# Reading a Nanobody Interface, One Mutation at a Time

An exposed phenylalanine, a large greasy ring on a helix, is the most distinctive feature of the site studied here. It belongs to the target, the quinol monooxygenase YgiN from *Gallaecimonas pentaromativorans*. The binder is a nanobody, whose three CDR loops do most of the touching.

Target sequence: MHEELAVVATIVAEQGFEAEVLAALKAVELKTQDEDGCLYYHLYRDSADSTRLVMLERWRDQAALDAHIAAAPFQALAQALEGKAQLQVTTLSREP

Starting nanobody sequence: QVQLVESGGGLVQPGGSLRLSCAASGFDIRFYNMAWFRQAPGKEREGVSWLRVVDGSTTYVDSVKDRFTISRHNANNTVYLQMNMLKPEDTAIYYCAAANLFTRSDSSEAYDYWGQGTQVTVSS

Residues are numbered sequentially along each chain. The target's phenylalanine is Phe74, and around it lie Ile69, Ala78 and Leu81 from helices and Ala85, Leu87 and Val89 from strands. Charge rims this patch: Asp66 on one side, Glu82 on the other. In the starting model, the binder covers the patch with Phe31 (CDR1), Val54 (CDR2), and Leu101 and Phe102 (CDR3), while its Arg30 and Arg52 form salt bridges with Asp66 and Glu82.

Structures and outcomes alike are computed, not measured: a structure prediction model scores each interface, and the scores are compared. Whether any of these designs really binds is unknown. Each candidate is compared with the reference, the best design so far.

## 1. F31V and R52K

This candidate shortens a CDR1 aromatic and swaps one CDR2 cation for another. It is inferior by the score, so the reference stays. Phe31 packs against the target's Ile69, Phe74 and Val89; Val31 keeps only Ile69. Lys52 retains the salt bridge with Glu82. The smaller side chain probably covers too little of the patch, although the pair is not tested separately.

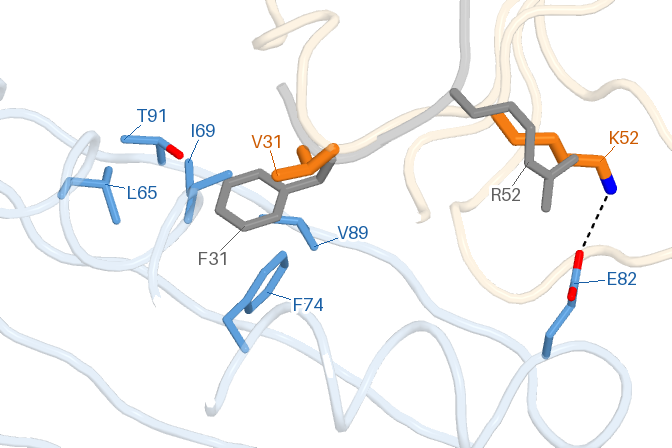
F31V and R52K, with the old side chains gray, the new ones orange, and target residues including Ile69, Phe74, Glu82 and Val89 blue. Here and below, any dashes link polar atoms that lie close in one sampled model; the text goes by what most predictions agree on, which may be fewer bonds.

## 2. F102Y

In CDR3, this mutation adds a hydroxyl to an aromatic ring, and it is predicted to weaken binding. The reference is kept. Phe102 sits among the target's Ala78, Leu81, Ala85 and Leu87, and its backbone hydrogen-bonds with that of Gly83. The model does not place Tyr102 reliably, so its contacts cannot be compared. A polar group may simply be unwelcome in such greasy surroundings.

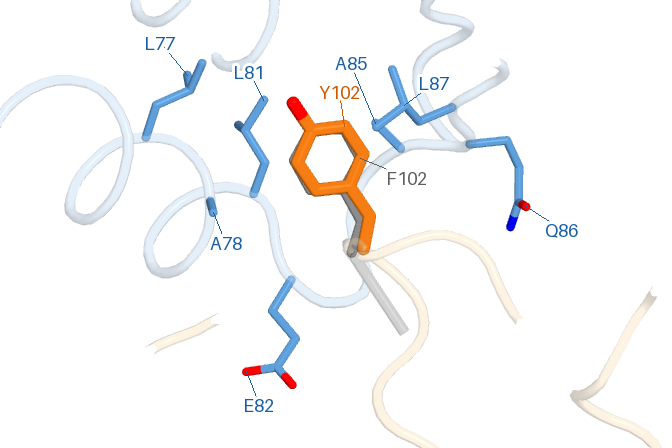
F102Y beside target residues Ala78, Leu81, Ala85 and Leu87.

## 3. N100W

Here a mid-sized polar residue of CDR3 becomes the largest aromatic. The result is a large predicted loss, and the reference does not change. Asn100 hydrogen-bonds to the target's Gln86 and packs on Leu87. Trp100 has no dependable position in the model, so what replaces those contacts is unclear. Its size is a plausible problem.

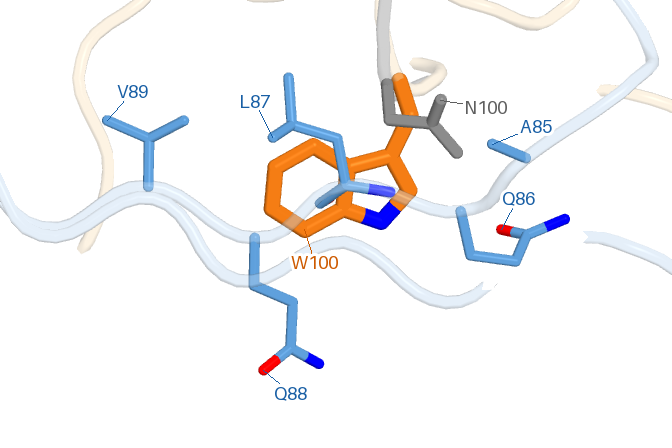
N100W beside target residues Gln86, Leu87 and Val89.

## 4. D28W

The mutation replaces a small acid in CDR1 with a bulky aromatic. It is predicted to be damaging, and the reference stands. Asp28 hydrogen-bonds to the target's Thr91, and Trp28 both keeps that bond and packs on the same residue. In CDR2, however, the backbone hydrogen bonds from Val53 and Asp55 to Gln75 disappear. Their loss may outweigh the local gain.

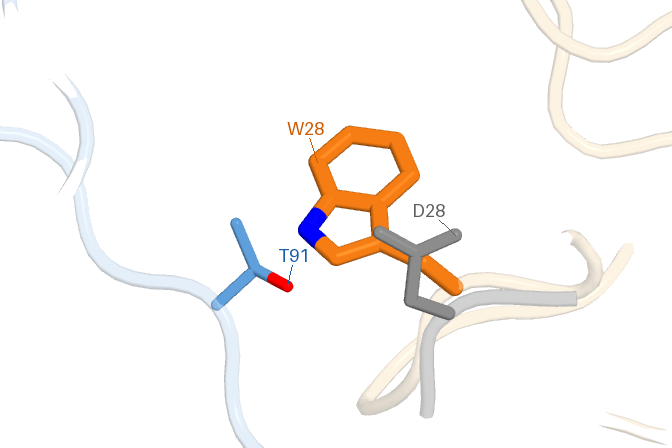
D28W beside target residue Thr91.

## 5. V54Y

A compact CDR2 side chain gives way to a large one with a hydroxyl, and the candidate is inferior by the score. The reference remains. Val54 packs on the target's Ala78. Tyr54 loses that packing and instead makes a backbone hydrogen bond to Gln75, while the neighboring bonds from Val53 and Asp55 to Gln75 vanish. The larger ring probably fits less well against the small alanine.

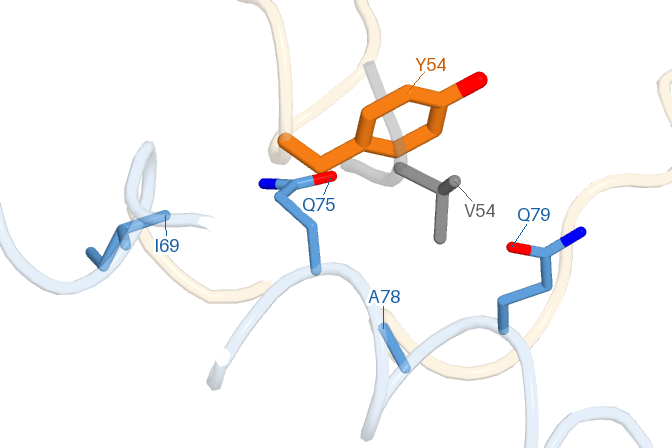
V54Y beside target residues Ile69, Gln75, Ala78 and Gln79.

## 6. S105G

This mutation removes a small polar side chain from CDR3. It is superior by the score and becomes the new reference. Ser105 makes no steady contact with the target, and Gly105 comes only marginally near Glu82. Elsewhere, Phe102 gains packing on Leu77. With so little happening at position 105 itself, the contacts do not really explain the improvement.

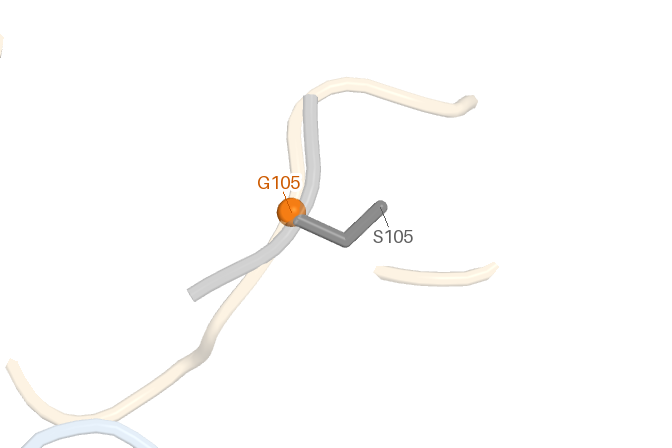
S105G, a position with no target residue close enough to be drawn.

## 7. F102G and R104W

Two CDR3 mutations come together: one deletes an aromatic side chain, the other trades a cation for an aromatic. The pair is predicted to weaken binding, leaving the reference in place. Phe102 packs on a broad greasy group that includes the target's Ala78, Leu81 and Leu87. Gly102 keeps only the backbone hydrogen bond with Gly83. Arg104 packs on Gly83, whereas Trp104 makes little more than a passing contact with Glu82. Lost greasy coverage is a likely factor, but the two effects cannot be separated.

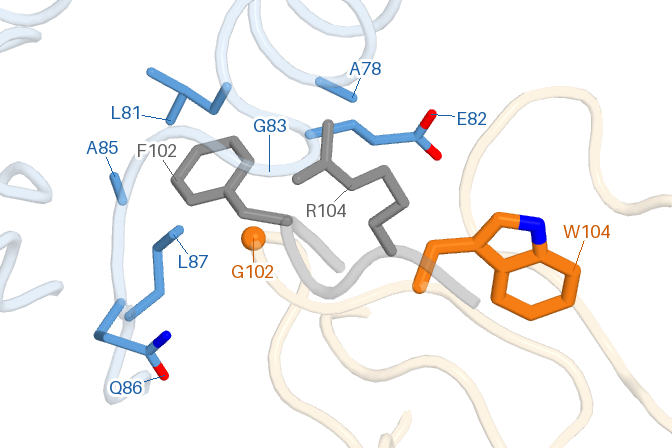
F102G and R104W beside target residues Ala78, Leu81, Glu82, Gly83 and Leu87.

## 8. D55G

An acidic side chain in CDR2 is trimmed away entirely. The mutation is predicted to be advantageous, and the reference now carries it along with S105G. Residue 55 hydrogen-bonds to the target's Gln75 through its backbone, so the contact survives without the side chain. Arg30 gains a hydrogen bond to Gln62, and the framework residue Asn74 gains one to Asp66. Some contacts go, including the one from Tyr32 to the backbone of Val89. The aspartate side chain appears dispensable, though this mixed balance does not fully account for the gain.

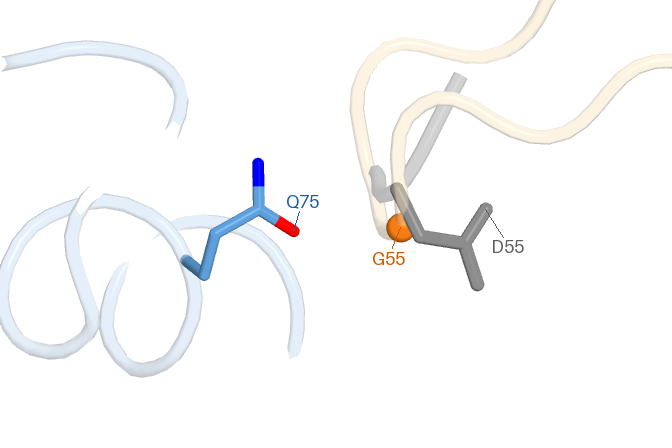
D55G beside target residue Gln75.

## 9. D28Y

Position 28 in CDR1 now receives a tyrosine. The mutation is predicted to be tolerated, with essentially no change, and the reference is retained. Asp28 hydrogen-bonds to and packs on the target's Thr91. Tyr28 turns to other partners, hydrogen-bonding to Gln62 and Asp66 and packing on Gln62 and Leu65. Meanwhile Arg30 loses its salt bridge with Asp66 and its bond to Gln62. The new contacts may roughly repay the old ones.

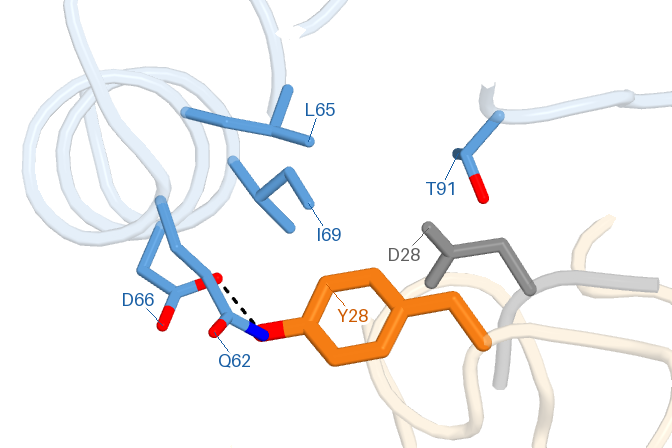
D28Y beside target residues Gln62, Leu65, Asp66 and Thr91.

## 10. V54L and L101F

This candidate enlarges two greasy side chains, one in CDR2 and one in CDR3. It brings a large predicted loss, and the reference holds. Leu54 still packs on the target's Ala78 and Gln79, and Phe101 still packs on Phe74, Ala78 and Leu87. Nothing in the contacts explains so big a drop, nor can the pair show which mutation is responsible.

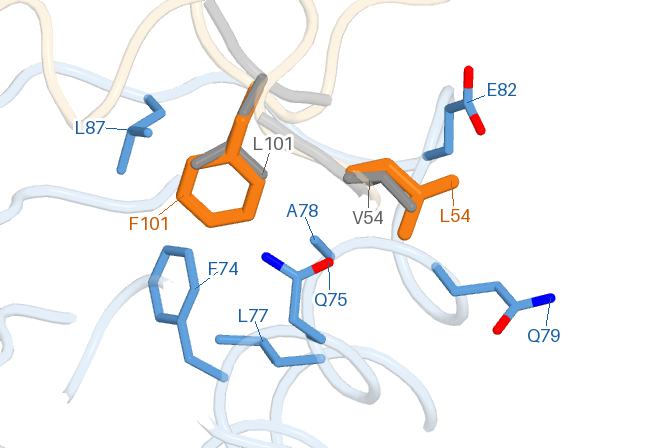
V54L and L101F beside target residues Phe74, Ala78, Gln79 and Leu87.

## 11. F102Y

The CDR3 tyrosine returns, now on the improved reference. Again it is inferior by the score, and the reference is unchanged. This time the model places Tyr102 clearly, and it keeps every contact of Phe102: packing on the target's Ala78, Leu81, Ala85 and Leu87, and the backbone pairing with Gly83. The likeliest remaining difference is the hydroxyl, a polar group in a greasy setting.

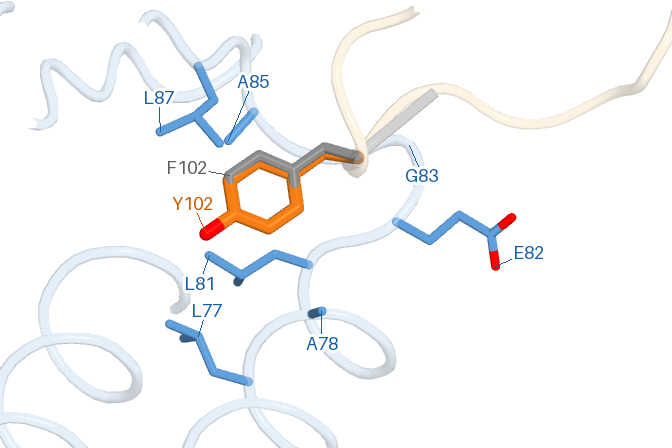
F102Y beside target residues Ala78, Leu81, Gly83, Ala85 and Leu87.

## 12. D28L and V53L

Leucine enters both CDR1 and CDR2. Together these mutations are predicted to be highly damaging, so the reference stays. Leu28 packs on the target's Thr91 but loses the hydrogen bond. Leu53 adds packing on Ile69 and Phe74 and keeps its backbone bond to Gln75. Farther off, the Arg52 salt bridge with Glu82 disappears, as do the bonds from Arg30 to Gln62 and from Asn74 to Asp66. Extra greasy contact probably does not repay those polar losses; the share of each mutation is unknown.

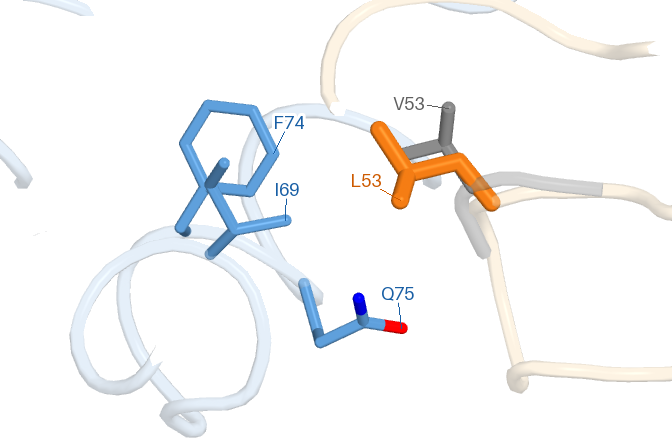
V53L, one of the two mutations, beside target residues Ile69, Phe74 and Gln75.

## 13. L101F

Tested alone, this CDR3 mutation is far inferior by the score, and the reference persists. It is therefore enough by itself to cause a large drop, while V54L remains unjudged. Phe101 keeps Leu101's packing on the target's Phe74, Ala78 and Leu87 and adds Leu77. Yet Arg52 loses its salt bridge with Glu82, and Val53 its backbone bond to Gln75. The bulkier ring may be hard to accommodate without disturbing its surroundings.

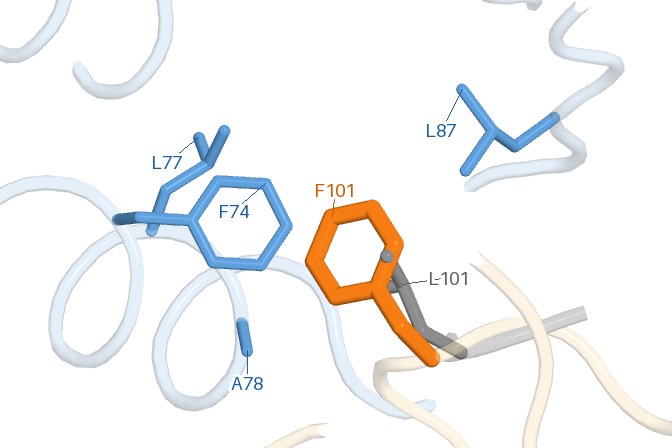
L101F beside target residues Phe74, Leu77, Ala78 and Leu87.

## 14. L101W

A still larger aromatic at the same CDR3 position also brings a large predicted loss. The reference is kept. Trp101 packs on the target's Leu77, Ala78, Leu81 and Leu87 but gives up Phe74, and the salt bridge between Arg52 and Glu82 is lost again. As with phenylalanine, excess size is the simplest inference.

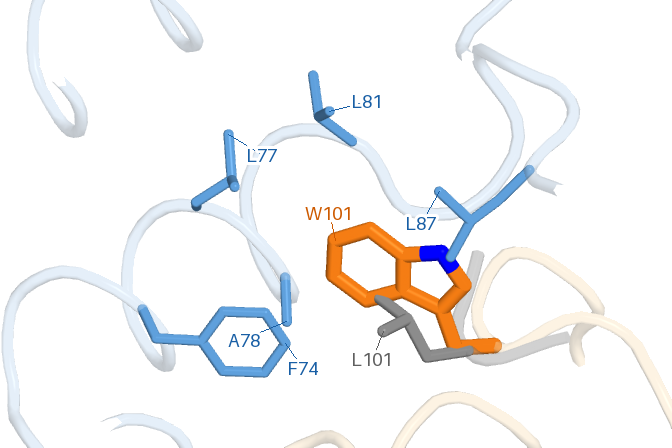
L101W beside target residues Phe74, Leu77, Ala78, Leu81 and Leu87.

## 15. F31W and G55N

One CDR1 aromatic replaces another, while CDR2 regains a polar side chain. The score barely moves: the pair is predicted to be tolerated, and the reference does not change. Trp31 still packs on the target's Ile69, Phe74 and Val89, exchanging Val7 for Leu65. Asn55 keeps the backbone bond to Gln75, though Asn74 loses its bond to Asp66. Retaining a broad aromatic at position 31 may help preserve the score, but opposing effects could be hidden in the pair.

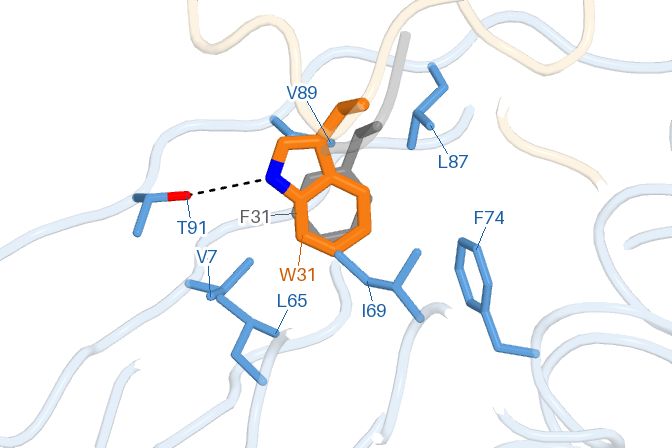
F31W, one of the two mutations, beside target residues Val7, Leu65, Ile69, Phe74 and Val89.

## 16. V53I and N100I

Isoleucine is placed in both CDR2 and CDR3. The pair is predicted to strengthen binding and becomes the reference. Ile53 keeps the backbone hydrogen bond to the target's Gln75, and Ile100 keeps the packing on Leu87. Phe31 also gains packing on Leu65. A greasy side chain suits Leu87, which may contribute, but neither mutation can be credited alone.

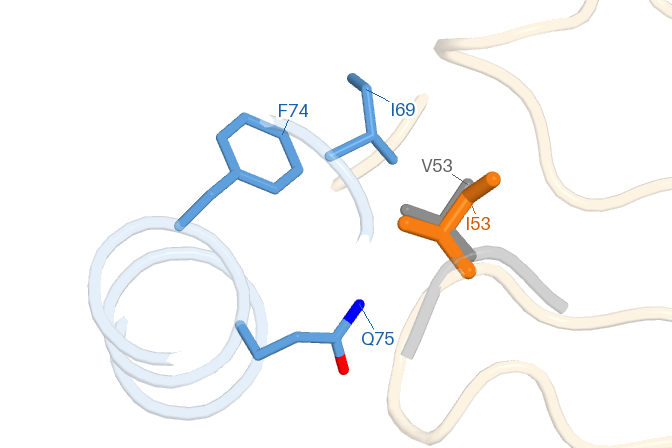
V53I, one of the two mutations, beside target residues Ile69, Phe74 and Gln75.

## What this target wants from a binder

The best design overall carries V53I, D55G, N100I and S105G, and is far superior to the start by the score.

Final nanobody sequence: QVQLVESGGGLVQPGGSLRLSCAASGFDIRFYNMAWFRQAPGKEREGVSWLRIVGGSTTYVDSVKDRFTISRHNANNTVYLQMNMLKPEDTAIYYCAAAILFTRGDSSEAYDYWGQGTQVTVSS

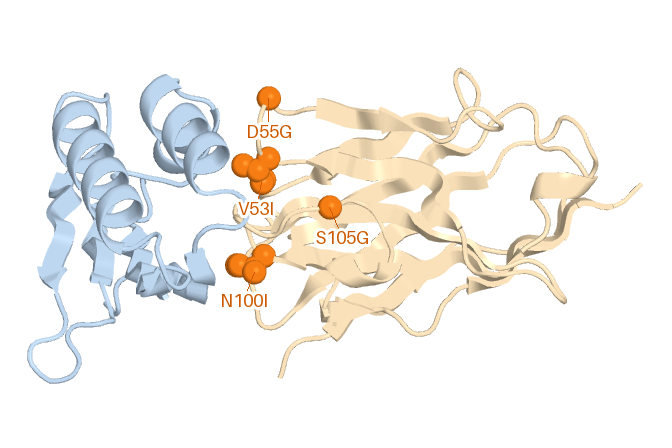
The whole final complex, with the target pale blue, the binder pale orange, and the side chains that differ from the start as orange spheres.

The predictions favor a greasy core closely matched in size. Leucine at 101 suits the surface around Phe74, Ala78 and Leu87, and both larger aromatics there cost heavily. Phenylalanine at 102 is preferred to tyrosine in two separate backgrounds. At 31, a broad aromatic seems wise, though both tests there included a second mutation. At 54, valine is favored over tyrosine; leucine is unresolved.

Around that core, the models favor positive charge: Arg30 facing Asp66 and Arg52 facing Glu82. Neither arginine is tested alone, but the Arg52 salt bridge is missing in three of the heavily penalized candidates. Position 28 accepts aspartate or tyrosine, but not tryptophan.

In CDR2, the backbone bonds to Gln75 matter more than a side chain at 55, where glycine is favored over aspartate. Isoleucine at 53 and 100 is promising only as a pair, while tryptophan at 100 is best avoided. Glycine at 105 is favored for reasons the contacts leave open.